# Minibinder design against AlbC

The target was AlbC, a putative ABC transporter ATP-binding protein from Bacillales.

Target sequence: MSILDIHDVSVWYERDNVILEQVDLHLEKGAVYGLLGVNGAGKTTLINTLTGVNRNFSGRFTLCGIEAEAGMPQKTSDQLKTHRYFAADYPLLFTEITAKDYVSFVHSLYQKDFSEQQFASLAEAFHFSKYINRRISELSLGNRQKVVLMTGLLLRAPLFILDEPLVGLDVESIEVFYQKMREYCEAGGTILFSSHLLDVVQRFCDYAAILHNKQIQKVIPIGEETDLRREFFEVIGHE

Starting binder sequence: NKNIIYILKKMDKEVKRDEKKIDDDDDDLQELVKELIKALEKLIKKVENGDEPTIFDFLDLIFGISKFEKEIKKKQ

Computed backbone of the complex, before any changes:
Amino acid sequence: MSILDIHDVSVWYERDNVILEQVDLHLEKGAVYGLLGVNGAGKTTLINTLTGVNRNFSGRFTLCGIEAEAGMPQKTSDQLKTHRYFAADYPLLFTEITAKDYVSFVHSLYQKDFSEQQFASLAEAFHFSKYINRRISELSLGNRQKVVLMTGLLLRAPLFILDEPLVGLDVESIEVFYQKMREYCEAGGTILFSSHLLDVVQRFCDYAAILHNKQIQKVIPIGEETDLRREFFEVIGHE
Amino acid sequence: NKNIIYILKKMDKEVKRDEKKIDDDDDDLQELVKELIKALEKLIKKVENGDEPTIFDFLDLIFGISKFEKEIKKKQ
């Protein structure tokens, strides 16, 4: 069953600078989707359009049955916001509160119960237990990234959106996040993350959506026999 | 929970401290930080009046934080 449908979406910035053109994309519930493309291909632009950062678009998209288009009512925009969590770089402004305070605060804003036990278990898995009560200003950038990831994993919004989420994580933490993504999707959640790294997408995703030449060129299910590198270079080579 | 007001007030104080570091001529950053402060103060007043904050009350704050961080990184 679909969670996100993007239909004929084109995106621009000022002066008719078209960044994305006639994008179609369909996400099923309970899967990990990798938005794959080179840096500058428009991955962040697409994410910014889906999350309301960029409002200069045509076409439409539907999230959890809620249809969105340019000029949509504020009520519709507000409803969309409750169905996704977008993991950006934003804990950096809340550096004087502790990691636990931050995660708890975001839960209360989503009107969800915060479980200290579940947070502690997740923190232990990420080797983060000794930092739970540290101020965010005292954390390395990698540990700040863990706070952002743990927040999204615990909130369990229907759609969890991440922009290049693995940059700065050590190998062990990447493996932990992979395991937690599987659990998230087994529980019915959907993850969309951007990446330019073929190996990351092939290893961690159920599907790869290849963004090239302003469009989603192909969506590839990833299985044991999939050669994502070959598929990707076929897409790039045709242009 | 009572901790929400404490957290919001710490956030507000921190953003106002950072506002003082922004170049007076950087109109984009000045506007972003003013929107962020306004969103924080609105949330603080709502919680002080005994109302529960909702995701809608915070979404503009979360969004403004992300924009502000990206603009600050460009200056570094």

All structures and outcomes described here were predicted by computation rather than measured.

Candidate 1. Relative to the starting design, F56S+L59M+F63H+K70Y seemed to favor complex formation in the prediction. The starting binder could not be placed reliably on the target. Of the new residues, all in helix 3, Met59 rested against target Lys81, Ser56 grazed target Gln74 and Asp78, and His63 and Tyr70 found no lasting partner. No single change could be credited, and the set became the template for further changes.

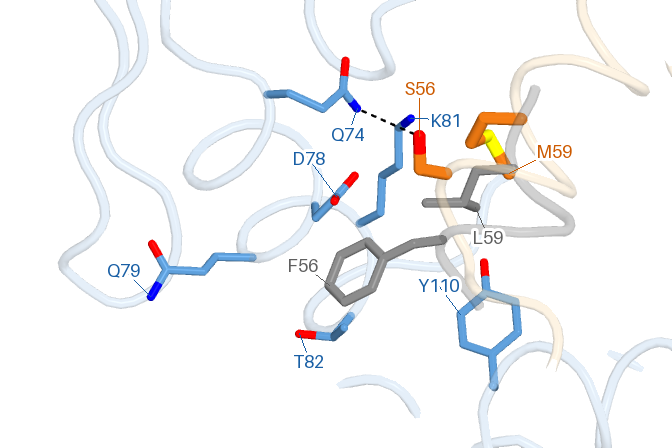
F56S and L59M near target Gln74, Asp78, Lys81 and Thr82, with old side chains gray, new ones orange and target residues blue. In every panel, a dashed line is a polar contact in that particular model; the text goes by what most predictions agree on, which may be fewer bonds.

Candidate 2. Per the model, S66E probably boosted affinity greatly. Binder Ser66 in helix 3 had lacked a stable contact, whereas the longer, negatively charged glutamate formed a salt bridge with target Arg84. Binder Met59, Ile62 and His63 also gained packing against target Thr82, Tyr110 and Lys81, respectively, suggesting that the bridge helped seat the helix. This became the template.

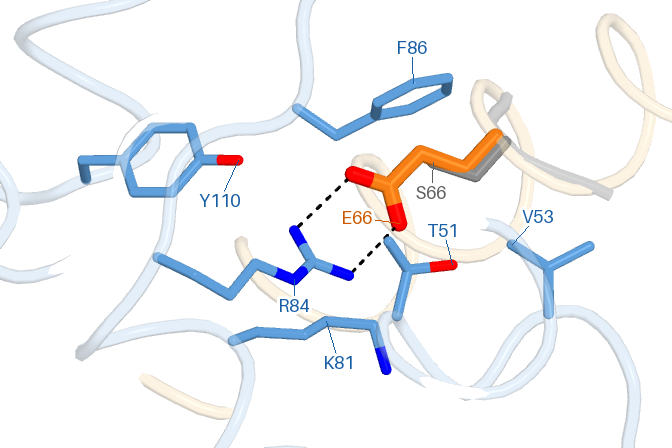
S66E near target Lys81, Arg84 and Tyr110, with the old binder laid onto the new pose.

Candidate 3. For the binder carrying E14Q+Y70D, predicted association was strongly disfavored relative to the template, which was kept. Binder Tyr70 had by now settled against target Tyr13, Asn48 and Val53, hydrogen bonding to the first; the small, charged Asp70 held none of them. In helix 1, Gln14 still bonded to the target loop around Thr95, as Glu14 had. The pose shifted, and the lost aromatic ring was the likelier cause of the decline.

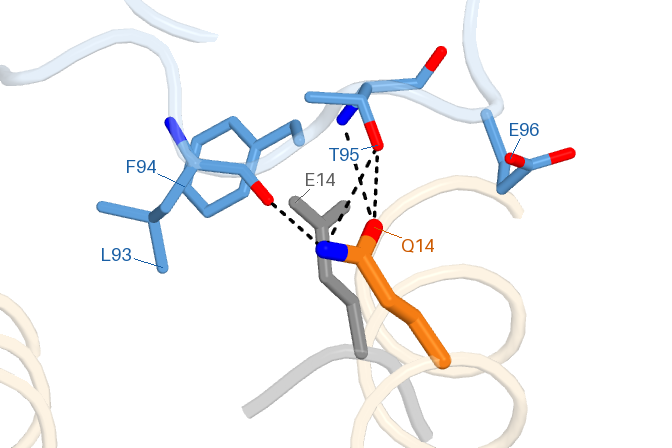
E14Q beside target Leu93, Phe94, Thr95 and Glu96.

Candidate 4. The F58W+I65A variant was expected to bind far more weakly than the template and was dropped. In helix 3, Trp58 retained target Leu109 but traded Gln111 for Phe105 and Ser108. Binder Ile65 had covered target Leu93 and Phe94, while alanine scarcely reached Leu93. The bridge to target Arg84 also vanished. Either added bulk or lost hydrophobic packing could have unsettled the helix.

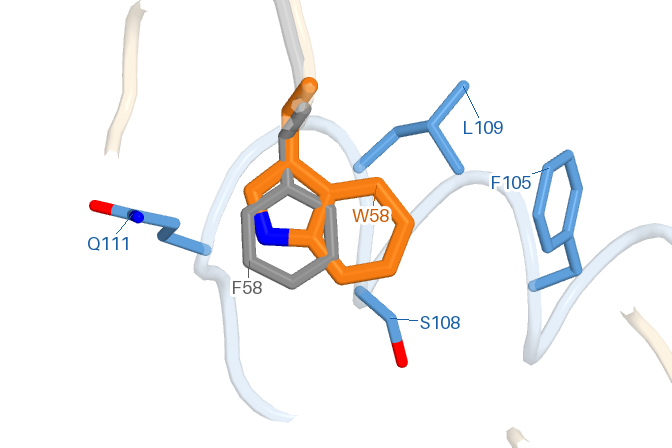
F58W among target Phe105, Ser108, Leu109 and Gln111.

Candidate 5. Compared with the template, L61S+F68Q appeared to disfavor complex formation in the model. Binder Leu61 and Phe68 in helix 3 had lain against target Leu109 and Leu93, respectively. Neither polar replacement held a contact, and the binder shifted, consistent with these target leucines needing nonpolar partners. Neither change was kept.

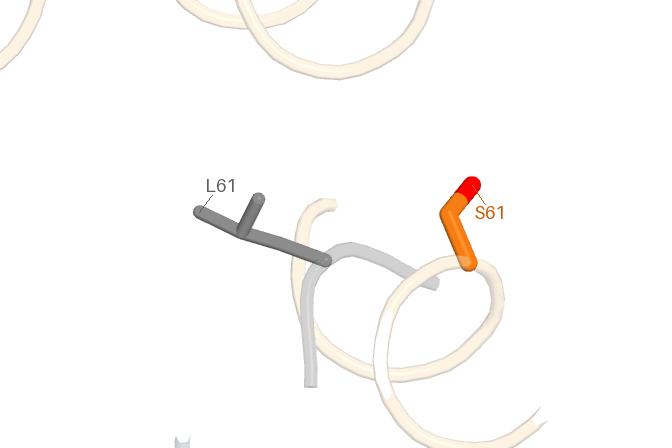
L61S with the old binder laid onto the new pose and no target residue near enough to draw.

Candidate 6. According to the model, L8S+I55T probably raised affinity. In helix 3, Ile55 had only brushed target Gln111, but threonine hydrogen bonded to it, and binder Ser56 gained a bond to target Gln74. In helix 1, Ser8 gave up most of the leucine's contact with target Phe105. The new polar bonds may have outweighed that loss, and both changes entered the template.

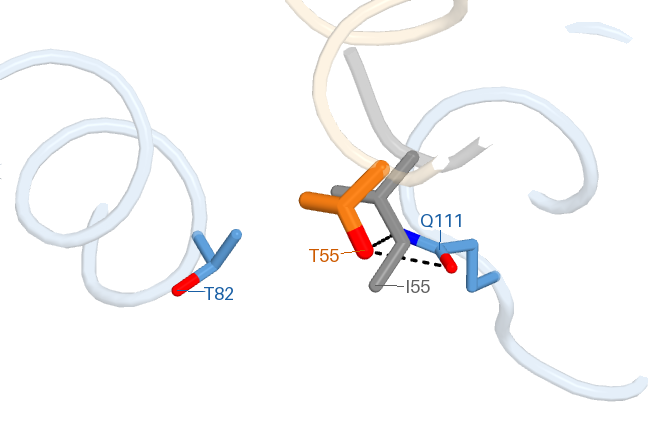
I55T beside target Thr82 and Gln111.

Candidate 7. With F58Y, computed association was on par with the template. Either ring at binder position 58 lay against target Leu109 and Gln111, so the added hydroxyl apparently offered little. Binder Ile65 lost its contact with target Leu93 without evident cost. The template kept phenylalanine.

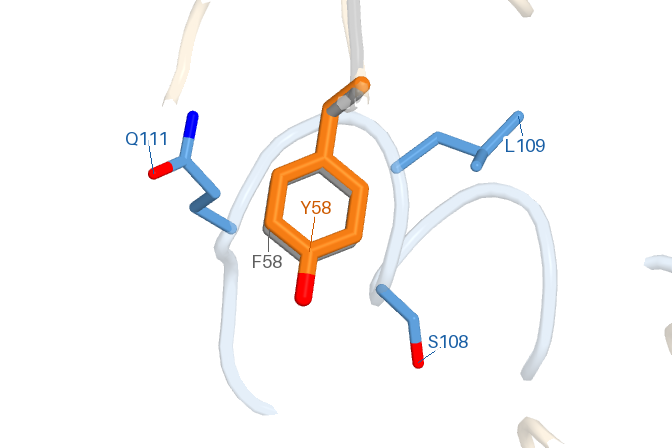
F58Y beside target Ser108, Leu109 and Gln111.

Candidate 8. The E14Q+E69G variant was predicted to show weaker binding than the template and was set aside. Binder Gln14 remained well bonded to the target loop. In helix 3, Glu69 had hydrogen bonded to the backbone of target Leu92 and leaned on Leu92 and Leu93, and glycine did neither. That loss, perhaps with glycine's tendency to loosen helices, was the more plausible explanation.

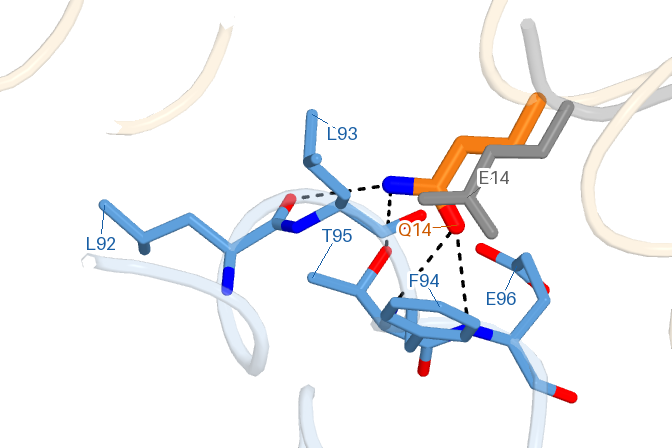
E14Q along the target loop from Leu92 to Glu96.

Candidate 9. Against the template, K10R+M11H+I62L+F68A seemed to disfavor the modelled complex. In helix 1, Arg10 only skimmed target Ile97, where lysine had packed, while His11 kept target Phe94 and Phe105 and added Ile97. In helix 3, Leu62 kept target Tyr110 but exchanged Leu109 for Lys81, and Ala68 hardly reached target Leu93. Poorer hydrophobic packing may have been responsible, though no change was isolated. The template stood.

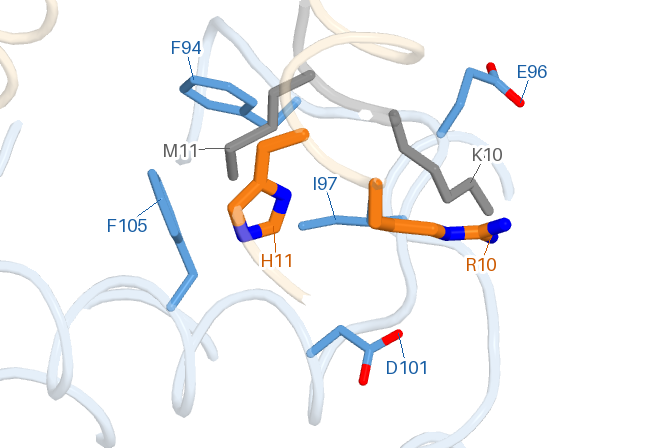
M11H and K10R near target Phe94, Ile97, Asp101 and Phe105.

Candidate 10. Per the model, E14Q alone probably did not alter affinity. Binder Gln14 bonded to the backbone of target Leu93 instead of Phe94 and preserved the bonds to Thr95 and Glu96. Hydrogen bonding thus appeared to matter more than charge, pointing to Y70D and E69G as the costly changes in candidates 3 and 8. The template retained Glu14.

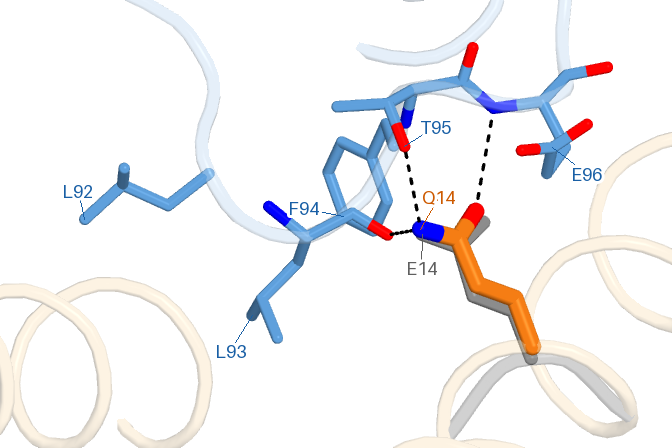
E14Q facing target Leu93, Phe94, Thr95 and Glu96.

Candidate 11. For the binder carrying M11Q, predicted association roughly matched the template. Binder Met11 had sat against target Phe94 and Phe105; glutamine lay against Leu93 and Phe94 and bonded to the Phe94 backbone. Binder Glu14 lost its own contacts with that residue, so gains and losses may have cancelled. The change was not adopted.

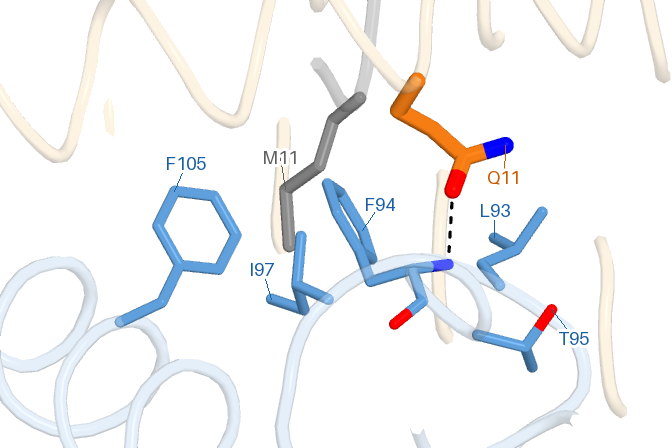
M11Q near target Leu93, Phe94 and Phe105.

Candidate 12. The I65V+Y70K variant was expected to bind much more weakly than the template and was discarded. Binder Val65 preserved the contacts with target Leu93 and Phe94. Binder Lys70 still touched target Val53 but lost the tyrosine's hydrogen bond to Tyr13 and its packing against Asn48. Several polar contacts elsewhere on helix 3 also disappeared. As in candidate 3, removal of the tyrosine was the main suspect, although it was not tested alone.

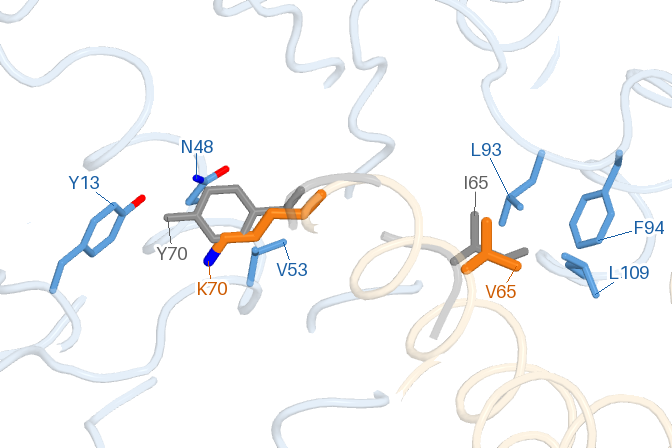
Y70K and I65V with target Tyr13, Asn48, Val53, Leu93 and Phe94.

Candidate 13. Relative to the template, D60Y seemed to leave predicted complex formation unaffected. Binder Asp60 in helix 3 had hydrogen bonded to target Gln74 while sitting near the like charge of target Asp78. Tyrosine engaged neither, and binder Ser56 also let go of Gln74. Relief of repulsion may have offset the lost bonds. The template was unchanged.

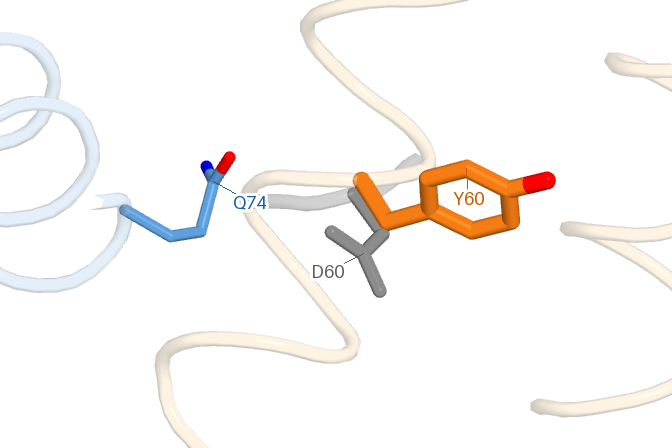
D60Y near target Gln74.

Candidate 14. In the model, Y6R+M11I probably increased affinity. In helix 1, Tyr6 had made only glancing contact with target Asp101, whereas the positively charged arginine formed a salt bridge with it. Binder Ile11 kept the methionine's partners, target Phe94 and Phe105, and added Ile97. Charge pairing, fuller hydrophobic packing or both could explain the gain, and the pair joined the template.

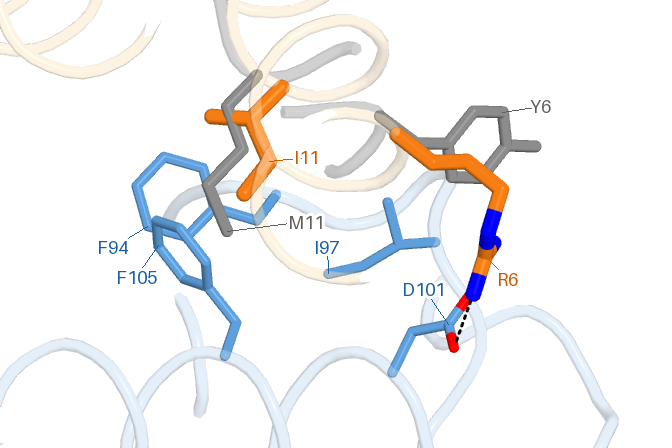
M11I and Y6R with target Phe94, Ile97, Asp101 and Phe105.

Candidate 15. With E14L+E66D, computed association was heavily disfavored relative to the template. The side chain of binder Leu14 could not hydrogen bond to the target loop and merely rested on Glu96. Binder Asp66 kept its negative charge but lost the bridge to target Arg84, presumably because it was one carbon shorter. The two losses could not be weighed separately, and both changes were dropped.

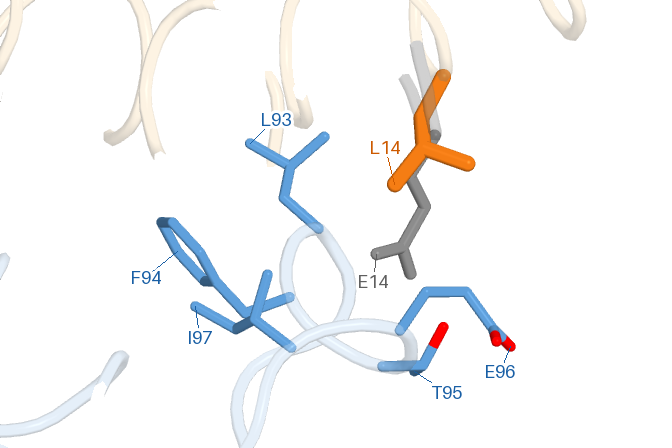
E14L along the target loop from Leu93 to Ile97.

Candidate 16. The E14Q+K73H variant was predicted to bind on par with the template. Binder Gln14 again maintained hydrogen bonds to the target loop. Near the end of helix 3, His73 replaced the lysine's salt bridge to target Asp89 with a hydrogen bond and added packing against target Tyr90, apparently an even trade. Neither change was carried forward.

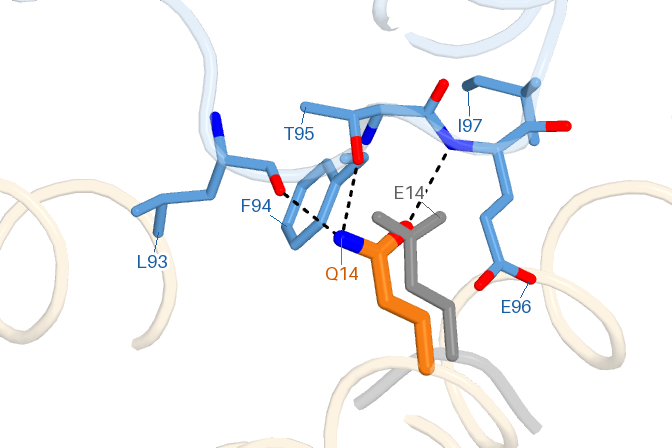
E14Q next to target Leu93, Phe94, Thr95 and Glu96.

The best design overall was candidate 14, which carried Y6R+L8S+M11I+I55T+F56S+L59M+F63H+S66E+K70Y. It had a confidently modelled interface and was predicted to bind far better than the starting design.

Final binder sequence: NKNIIRISKKIDKEVKRDEKKIDDDDDDLQELVKELIKALEKLIKKVENGDEPTTSDFMDLIHGIEKFEYEIKKKQ

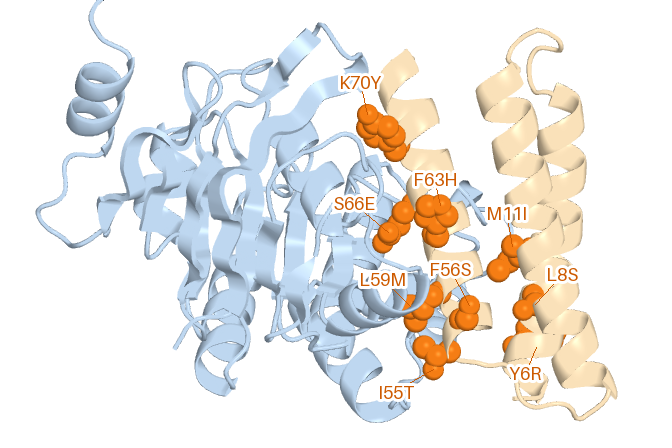
The final complex, with the target pale blue, the binder pale orange and side chains that differ from the start shown as orange spheres.

The predictions favored a binder that met AlbC with hydrophobic side chains on helices 1 and 3, flanked by polar anchors. Binder Ile11, Ile65 and Phe68 together covered target Leu93, Phe94, Ile97 and Phe105, while binder Phe58, Leu61 and Ile62 gathered around target Leu109. The clearest single preference was glutamate at binder position 66, long enough to reach target Arg84. Binder position 14 suited a hydrogen-bonding glutamate or glutamine against the target loop around Thr95. Evidence from combined changes also favored binder Tyr70 against target Tyr13, Glu69 against target Leu92, Arg6 opposite target Asp101 and Thr55 beside target Gln111.

The modelled binder tolerated glutamine at 11, tyrosine at 58 or 60, and histidine at 73. The changes to avoid, all inferred from candidates with several changes, were small or polar residues at 61 and 68, tryptophan at 58 with alanine at 65, leucine at 14 with aspartate at 66, glycine at 69, and a charged residue in place of Tyr70.